Q: The target is general stress protein 18 from Bacillus subtilis: GKKIAVVLTYYFEDSEYTEPAKAFKEAGHELTVIEKEKGKTVKGKQGTAEVTVDASIDDVNSSDFDALLIPGGFSPDQLRADDRFVQFTKAFMTDKKPVFAICHGPQLLINAKALDGRKATGYTSIRVDMENAGADVVDKEVVVCQDQLVTSRTPDDIPAFNRESLALLEK

The starting design is an 80-residue minibinder: DELRRALALVRRRIEEGRVDTRVFRALAEAAVDLIENAPQGDELRKLMAEMEDALDEGDDEGFERAFRRFERLVDEVERQ

Predicted complex (target, then binder):
Amino acid sequence: GKKIAVVLTYYFEDSEYTEPAKAFKEAGHELTVIEKEKGKTVKGKQGTAEVTVDASIDDVNSSDFDALLIPGGFSPDQLRADDRFVQFTKAFMTDKKPVFAICHGPQLLINAKALDGRKATGYTSIRVDMENAGADVVDKEVVVCQDQLVTSRTPDDIPAFNRESLALLEK
Amino acid sequence: DELRRALALVRRRIEEGRVDTRVFRALAEAAVDLIENAPQGDELRKLMAEMEDALDEGDDEGFERAFRRFERLVDEVERQ
């Protein structure tokens, strides 16, 4: 199975982590939840998910992972204010590794300056920001760009998001 | 007292009609310890989520309503 980095913090959208995580684990992949403090518990925006942080951002290297998952909610807006997460994210895009970003997750890609010339989607309220960052934004439940970047809009899109993300992980 | 400073900043931005994600982020980060540890943490988290949803949708009136409830609840928690 593949090693998947997950970047999230408080107020992440619960199902945008738990459902992909379930699907990826059932397919034999390993997830590492990365935040600022190893061992702390991070609660989702809806209050139904609690996630223990597996590693600190200071103690990981993007080279240790095959792919990156960015759940939405308010989490990406907090993470993009911290350059450590921005540079970690940018490394996956530069190295042409799979990146899976849903809802507000593309906010990190905006700050990584990794959307110029990319076909992508995201939550409605950030689409203009993605356009201003150079993305070709489309309103579809899932967009796969260059066999690398998988983006989706909302929790309703998770089945399509999981399908395309798993397809890339199987390559 | 970073939470009180963040509350004051948000309040000022509401009065100016200029609430944005940067000031809301400051509030959200300052409130984490209280939300996690106070008996009323679930209600505080729900109000934070309501503020975020309102900001996301451009609903200034909804943001202010949720913020004022959040402010009052923080005051109640800190007086205990």
């Amino acid at each position: 199975g593949k090693k998947i980095a997950v970047v999230l913090t408080y107020y992440f959208e619960d199902s945008e982590y738990t459902e992909p995580a379930k699907a990826f684990k059932e397919a034999g992949h390993e997830l590492t939840v990365i935040e600022k403090e190893k061992g702390k518990t991070v609660k989702g925006k809806q209050g139904t998910a609690e996630v223990t942080v597996d590693a600190s951002i200071d103690d990981v290297n993007s080279s240790d992972f095959d792919a990156l998952l960015i759940p939405g909610g308010f989490s990406p807006d907090q993470l993009r204010a911290d350059d450590r997460f921005v540079q970690f994210t940018k490394a996956f895009m530069t190295d042409k590794k799979p990146v899976f970003a849903i809802c507000h997750g593309p906010q990190l890609l905006i700050n990584a300056k990794a959307l110029d010339g990319r076909k992508a989607t995201g939550y409605t309220s950030i689409r203009v920001d993605m356009e201003n960052a150079g993305a070709d934004v489309v309103d579809k439940e899932v967009v796969v760009c260059q066999d690398q970047l998988v983006t989706s809009r909302t929790p309703d899109d998770i089945p399509a998001f999981n399908r395309e993300s798993l397809a890339l992980l199987e390559k | 007292d970073e939470l009180r400073r963040a509350l004051a900043l948000v309040r000022r931005r509401i009065e100016e009609g200029r609430v944005d994600t940067r000031v809301f982020r400051a509030l959200a980060e300052a409130a984490v310890d209280l939300i996690e540890n106070a008996p009323q943490g679930d209600e505080l988290r729900k109000l934070m989520a309501e503020m975020e949803d309102a900001l996301d949708e451009g609903d200034d009136e909804g943001f202010e309503r949720a913020f004022r409830r959040f402010e009052r609840l923080v005051d109640e928690v800190e007086r205990q």

How does it sit on the target?

A: Every structure and outcome here is a computed prediction, with no binding measurements behind it. On binder helix 2, Phe24, Ala28, Val32 and Ile35 cover the target's aromatic patch of Tyr10, Tyr11 and Phe74, while Arg25 pairs with target Asp77. Helix 3 runs past the target's Lys45 loop and reaches its His104, Tyr123 and Ser125. This design is the first incumbent, the best so far, on which each mutant is built.

Q: Does Ile35 to Val bring about stronger binding than the incumbent's?

A: No, predicted binding weakens. Ile35, on helix 2, rests against target Tyr11, which the shorter valine hardly reaches. The backbone of binder Ala28 also loses its hydrogen bond to that tyrosine. Isoleucine's extra carbon probably helps cover the ring.

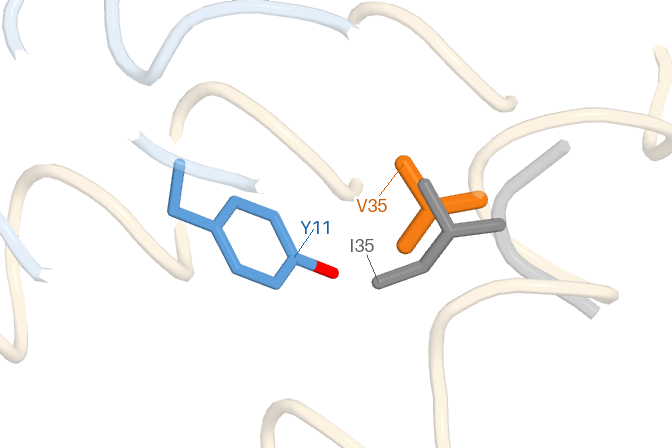
Ile35 to Val beside target Tyr11, with the old side chain gray, the new one orange and the target blue. Dashes in these pictures mark polar contacts in a single prediction; some don't hold up in repeat predictions, and the text doesn't count them.

Q: Would Ala49 to Tyr with Glu57 to Phe hurt the binder's grip?

A: Yes, predicted binding falls sharply. On helix 3, Ala49 lies against target Lys45, and Glu57 hydrogen-bonds to target Tyr123. The mutant cannot be placed reliably, so its contacts are unknown. Crowding at 49 or the lost polar group at 57 could be responsible.

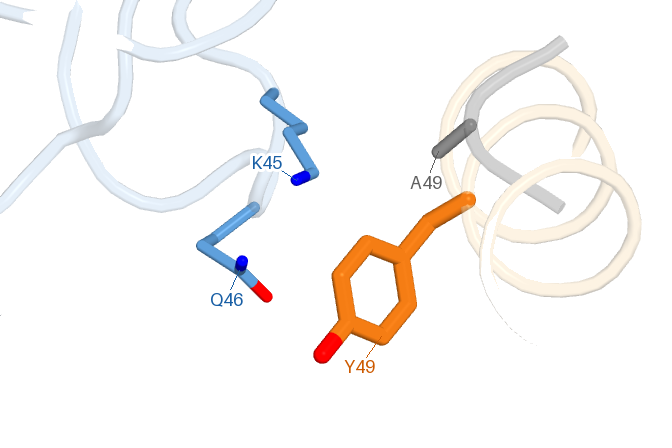
Ala49 to Tyr, with target Lys45 and Gln46.

Q: Are Ala38 to Ser and Glu52 to Ile tolerated without loss of affinity?

A: Yes, and predicted affinity even improves greatly, making this the incumbent. Glu52, on helix 3, forms a salt bridge with target Lys45 and touches Phe74. Isoleucine gives up the charge pairing but nestles among target Tyr11, Lys45 and Phe74, suggesting that this aromatic site suits a nonpolar group. Loop position 38 has no lasting target contact either way, though the two swaps' effects cannot be separated.

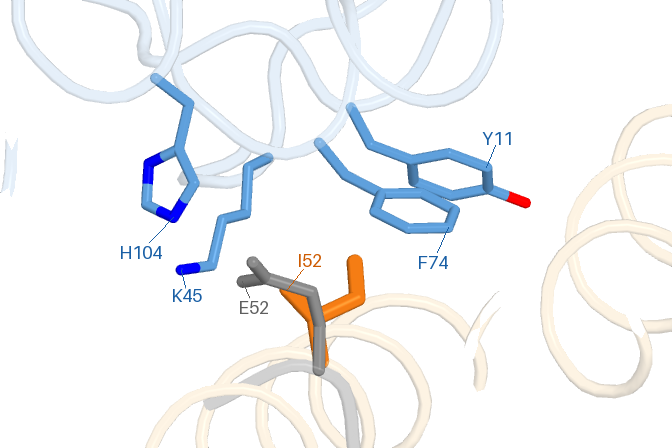
Glu52 to Ile, with target Tyr11, Lys45, Phe74 and His104.

Q: Estimate whether Glu29 to Gln improves, impairs or maintains binding.

A: It likely maintains binding, as modelled. This helix 2 residue trades a salt bridge with target Lys36 for a hydrogen bond to target Gln78. Binder Glu36 gains a hydrogen bond to target Tyr10, while binder Ala28 loses touch with target Phe74. The changes may cancel, and the incumbent stays.

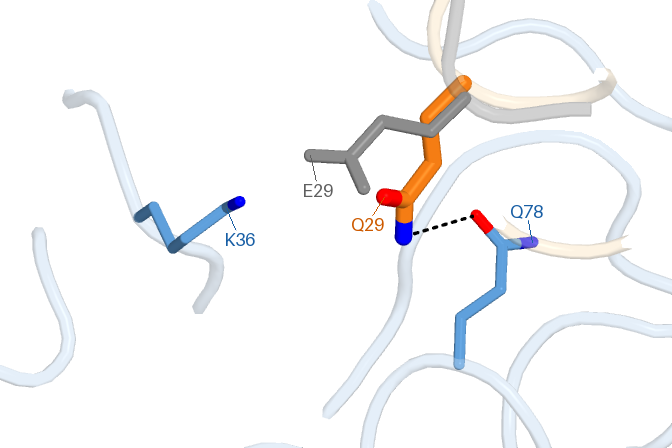
Glu29 to Gln, with target Lys36 and Gln78.

Q: Does Met48 to Trp with Ile52 to Gln strengthen binding?

A: No, predicted binding is far weaker. On helix 3, tryptophan keeps methionine's contact with target Tyr11 and adds Phe74. Glutamine hydrogen-bonds to target Lys45 and the Gly73 backbone but leaves Tyr11, as do binder Ala28 and Val32. The new bonds apparently cannot make up for disturbed packing around that ring, though either swap could be the cause.

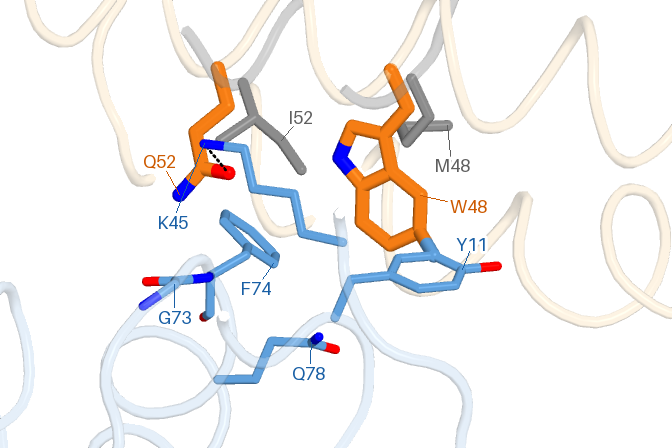
Ile52 to Gln and Met48 to Trp, with target Tyr11, Lys45, Gly73, Phe74 and Gln78.

Q: Would Val32 to Ile with Ile52 to Lys loosen the binder's hold?

A: Yes, it is expected to loosen it severely, and no dependable bound arrangement emerges. In the incumbent, Val32 lies against target Tyr10 and Tyr11, where extra bulk may fit poorly. Lysine at 52 would also bring a positive charge into isoleucine's nonpolar niche beside target Lys45. Either could contribute.

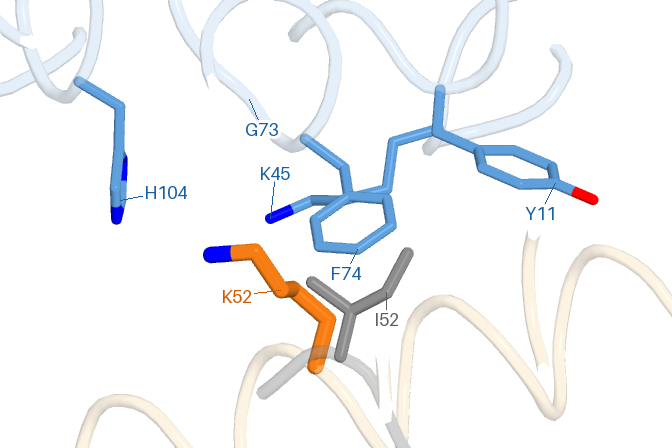
Ile52 to Lys, with target Tyr11, Lys45, Gly73, Phe74 and His104.

Q: Are Val32 to Leu and Arg45 to Thr tolerated without loss of affinity?

A: No, computed affinity drops. Leucine keeps valine's contacts with both target tyrosines. Binder Arg45, on helix 3, hydrogen-bonds to the backbone of target Lys45 and Gln46, whereas threonine only grazes that loop. Binder Ile35 also loses target Tyr11. Threonine may be too short here, although leucine could share the blame.

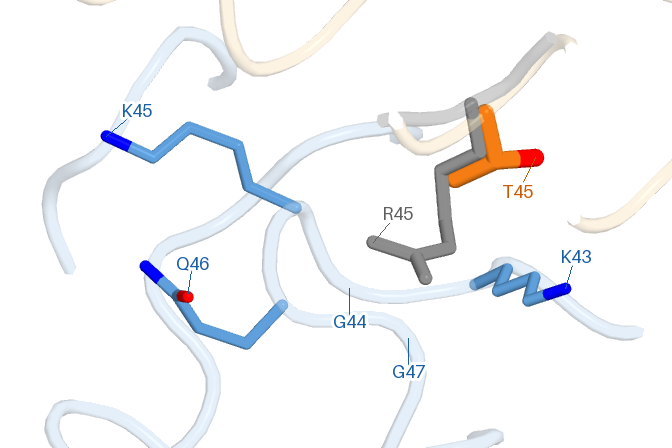
Arg45 to Thr, with target Lys43, Gly44, Lys45, Gln46 and Gly47.

Q: What is the estimate for Thr21 to Arg with Arg45 to His: improved, impaired or maintained binding?

A: Binding is predicted to be maintained, so neither swap is kept. On helix 2, Arg21 forms a salt bridge with target Asp77, which threonine scarcely reaches. Histidine still bonds to the target loop's backbone, now at Gly44 and Lys45, and leans on Tyr11 and Lys43. Binder Ala28, however, loses target Tyr11 and Phe74, perhaps offsetting the gains.

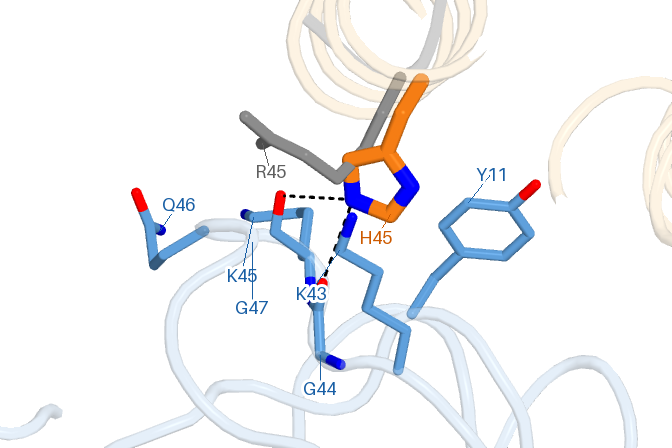
Arg45 to His, with target Tyr11 and the stretch from Lys43 to Gly47.

Q: Does Ala28 to Tyr give stronger binding than the incumbent has?

A: No, modelled binding weakens drastically. Ala28, on helix 2, tucks against target Tyr11 and Phe74, close enough for its backbone to hydrogen-bond to Tyr11. The mutant has no trustworthy placement, plausibly because there is no room for a large ring.

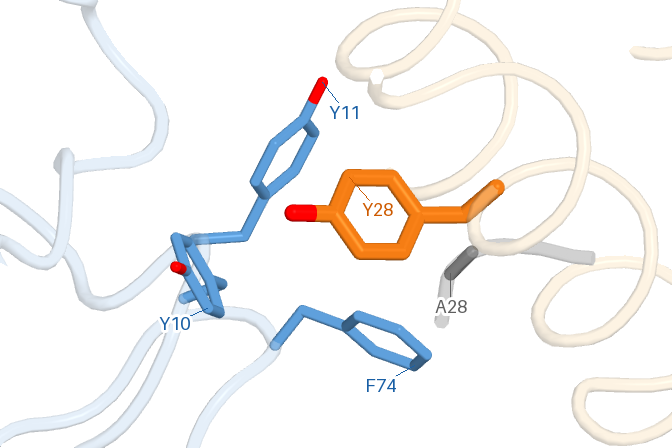
Ala28 to Tyr, with target Tyr10, Tyr11 and Phe74.

Q: Would Glu29 to Gln with Arg45 to Leu hurt the grip?

A: No, it is predicted to improve it, and this mutant becomes the incumbent. Gln29 again exchanges target Lys36 for Gln78. Leucine gives up arginine's bonds to the loop backbone and settles against target Tyr11 and Lys43. Since the swap at 29 is neutral alone, leucine probably supplies the gain, perhaps by extending the nonpolar cover over Tyr11.

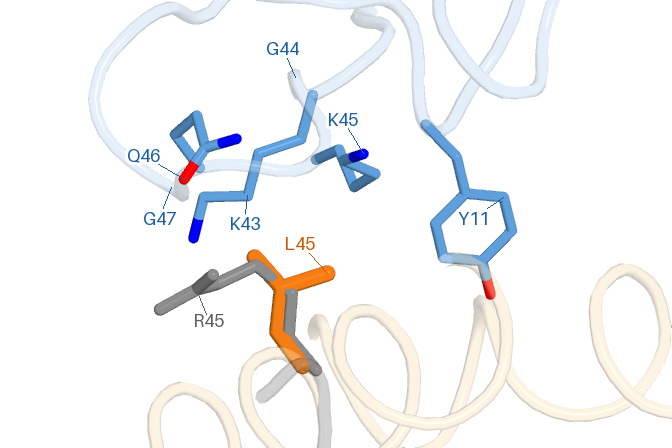
Arg45 to Leu, with target Tyr11 and the stretch from Lys43 to Gly47.

Q: Is Asp53 to Asn tolerated without loss of affinity?

A: Yes, with predicted affinity about unchanged, so the incumbent stands. This helix 3 residue's salt bridge with target Lys45 becomes a hydrogen bond. Binder Ala49 slips off that lysine, and binder Glu36 loses its bond to target Tyr10. A neutral polar partner seems sufficient at 53.

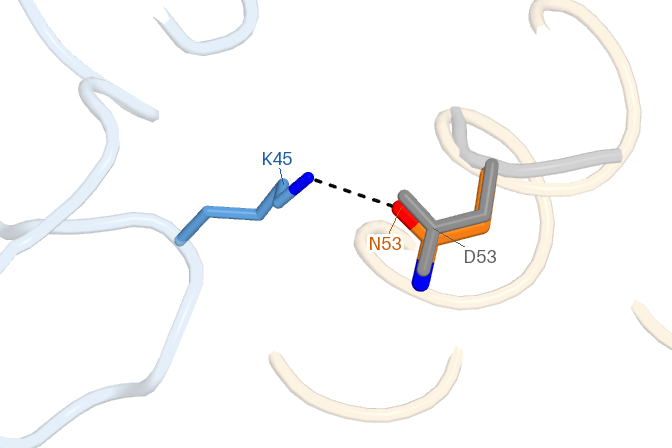
Asp53 to Asn, with target Lys45.

Q: Estimate whether Arg25 to Asn with Met48 to Tyr improves, impairs or maintains binding.

A: It likely impairs binding badly, with no convincing complex predicted. Arg25 pairs with target Asp77 and lies along Gln78 and Ala81, while Met48 touches target Tyr11. Asparagine lacks arginine's charge and reach, and tyrosine is bulkier and stiffer than methionine. Either might unseat the binder.

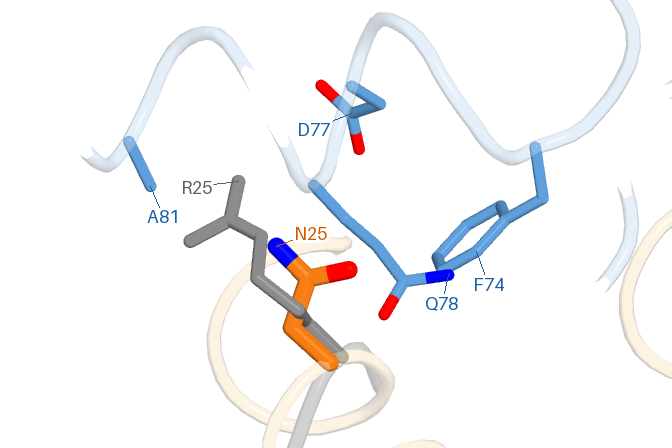
Arg25 to Asn, with target Phe74, Asp77, Gln78 and Ala81.

Q: Does Arg13 to Gln bring about stronger binding?

A: Yes, slightly stronger binding is predicted, and this is the new incumbent. Position 13, on helix 1, makes no consistent contact with the target before or after, so the contacts do not explain the gain.

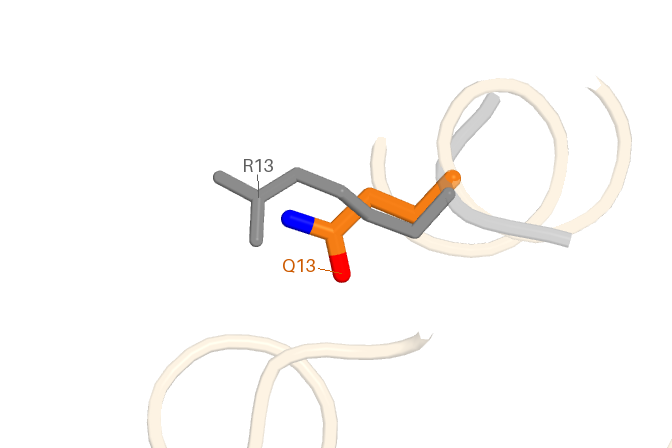
Arg13 to Gln, with no target residue near enough to draw.

Q: Would Ala31 to Ser with Glu64 to Gly weaken the hold?

A: No, computed binding holds steady, and the incumbent remains. Either residue at 31, on helix 2, only brushes target Tyr11, and position 64, on helix 4, has no stable target contact. Binder Gln29 and Glu36 lose their hydrogen bonds to target Gln78 and Tyr10, while binder Asp56 gains contact with target Tyr123, to little apparent net effect.

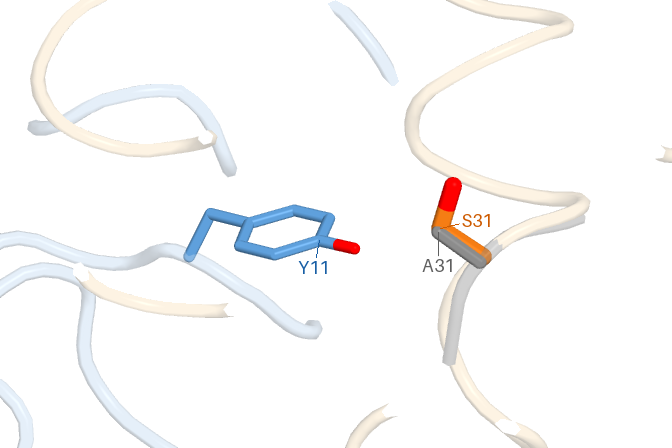
Ala31 to Ser, with target Tyr11.

Q: Which design is best overall?

A: The one carrying Arg13 to Gln, Glu29 to Gln, Ala38 to Ser, Arg45 to Leu and Glu52 to Ile. Its interface is confidently modelled, and it is predicted to bind far better than the start: DELRRALALVRRQIEEGRVDTRVFRALAQAAVDLIENSPQGDELLKLMAEMIDALDEGDDEGFERAFRRFERLVDEVERQ

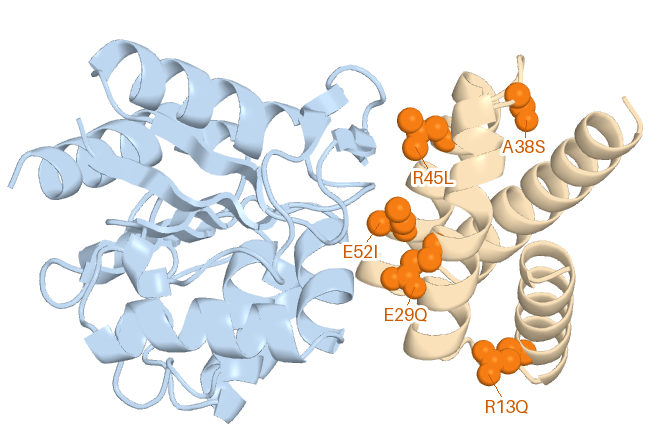
The final complex, with the target pale blue, the binder pale orange and the side chains that differ from the start as orange spheres.

Q: What does this target want from a binder?

A: The predictions favor snug nonpolar cover over the target's Tyr10, Tyr11 and Phe74. On the binder, that means a small Ala28, a full-length Ile35 and aliphatic side chains at 45 and 52, alongside Phe24, Val32 and Met48.

Polar contacts surround that core. Binder Arg25 pairs with target Asp77, binder Asp56 bonds to target His104 and Ser125, and binder Glu57 bonds to target Tyr123, though no mutant isolates their worth. Binder positions 29 and 53 accept either an acid or its amide.

The predictions disfavor a large ring at 28 and a shorter side chain at 35. With less certainty, because those swaps come in pairs, they also count against aromatics at 48, 49 or 57, polar or charged residues at 52, extra bulk at 32, and short polar side chains at 25 or 45.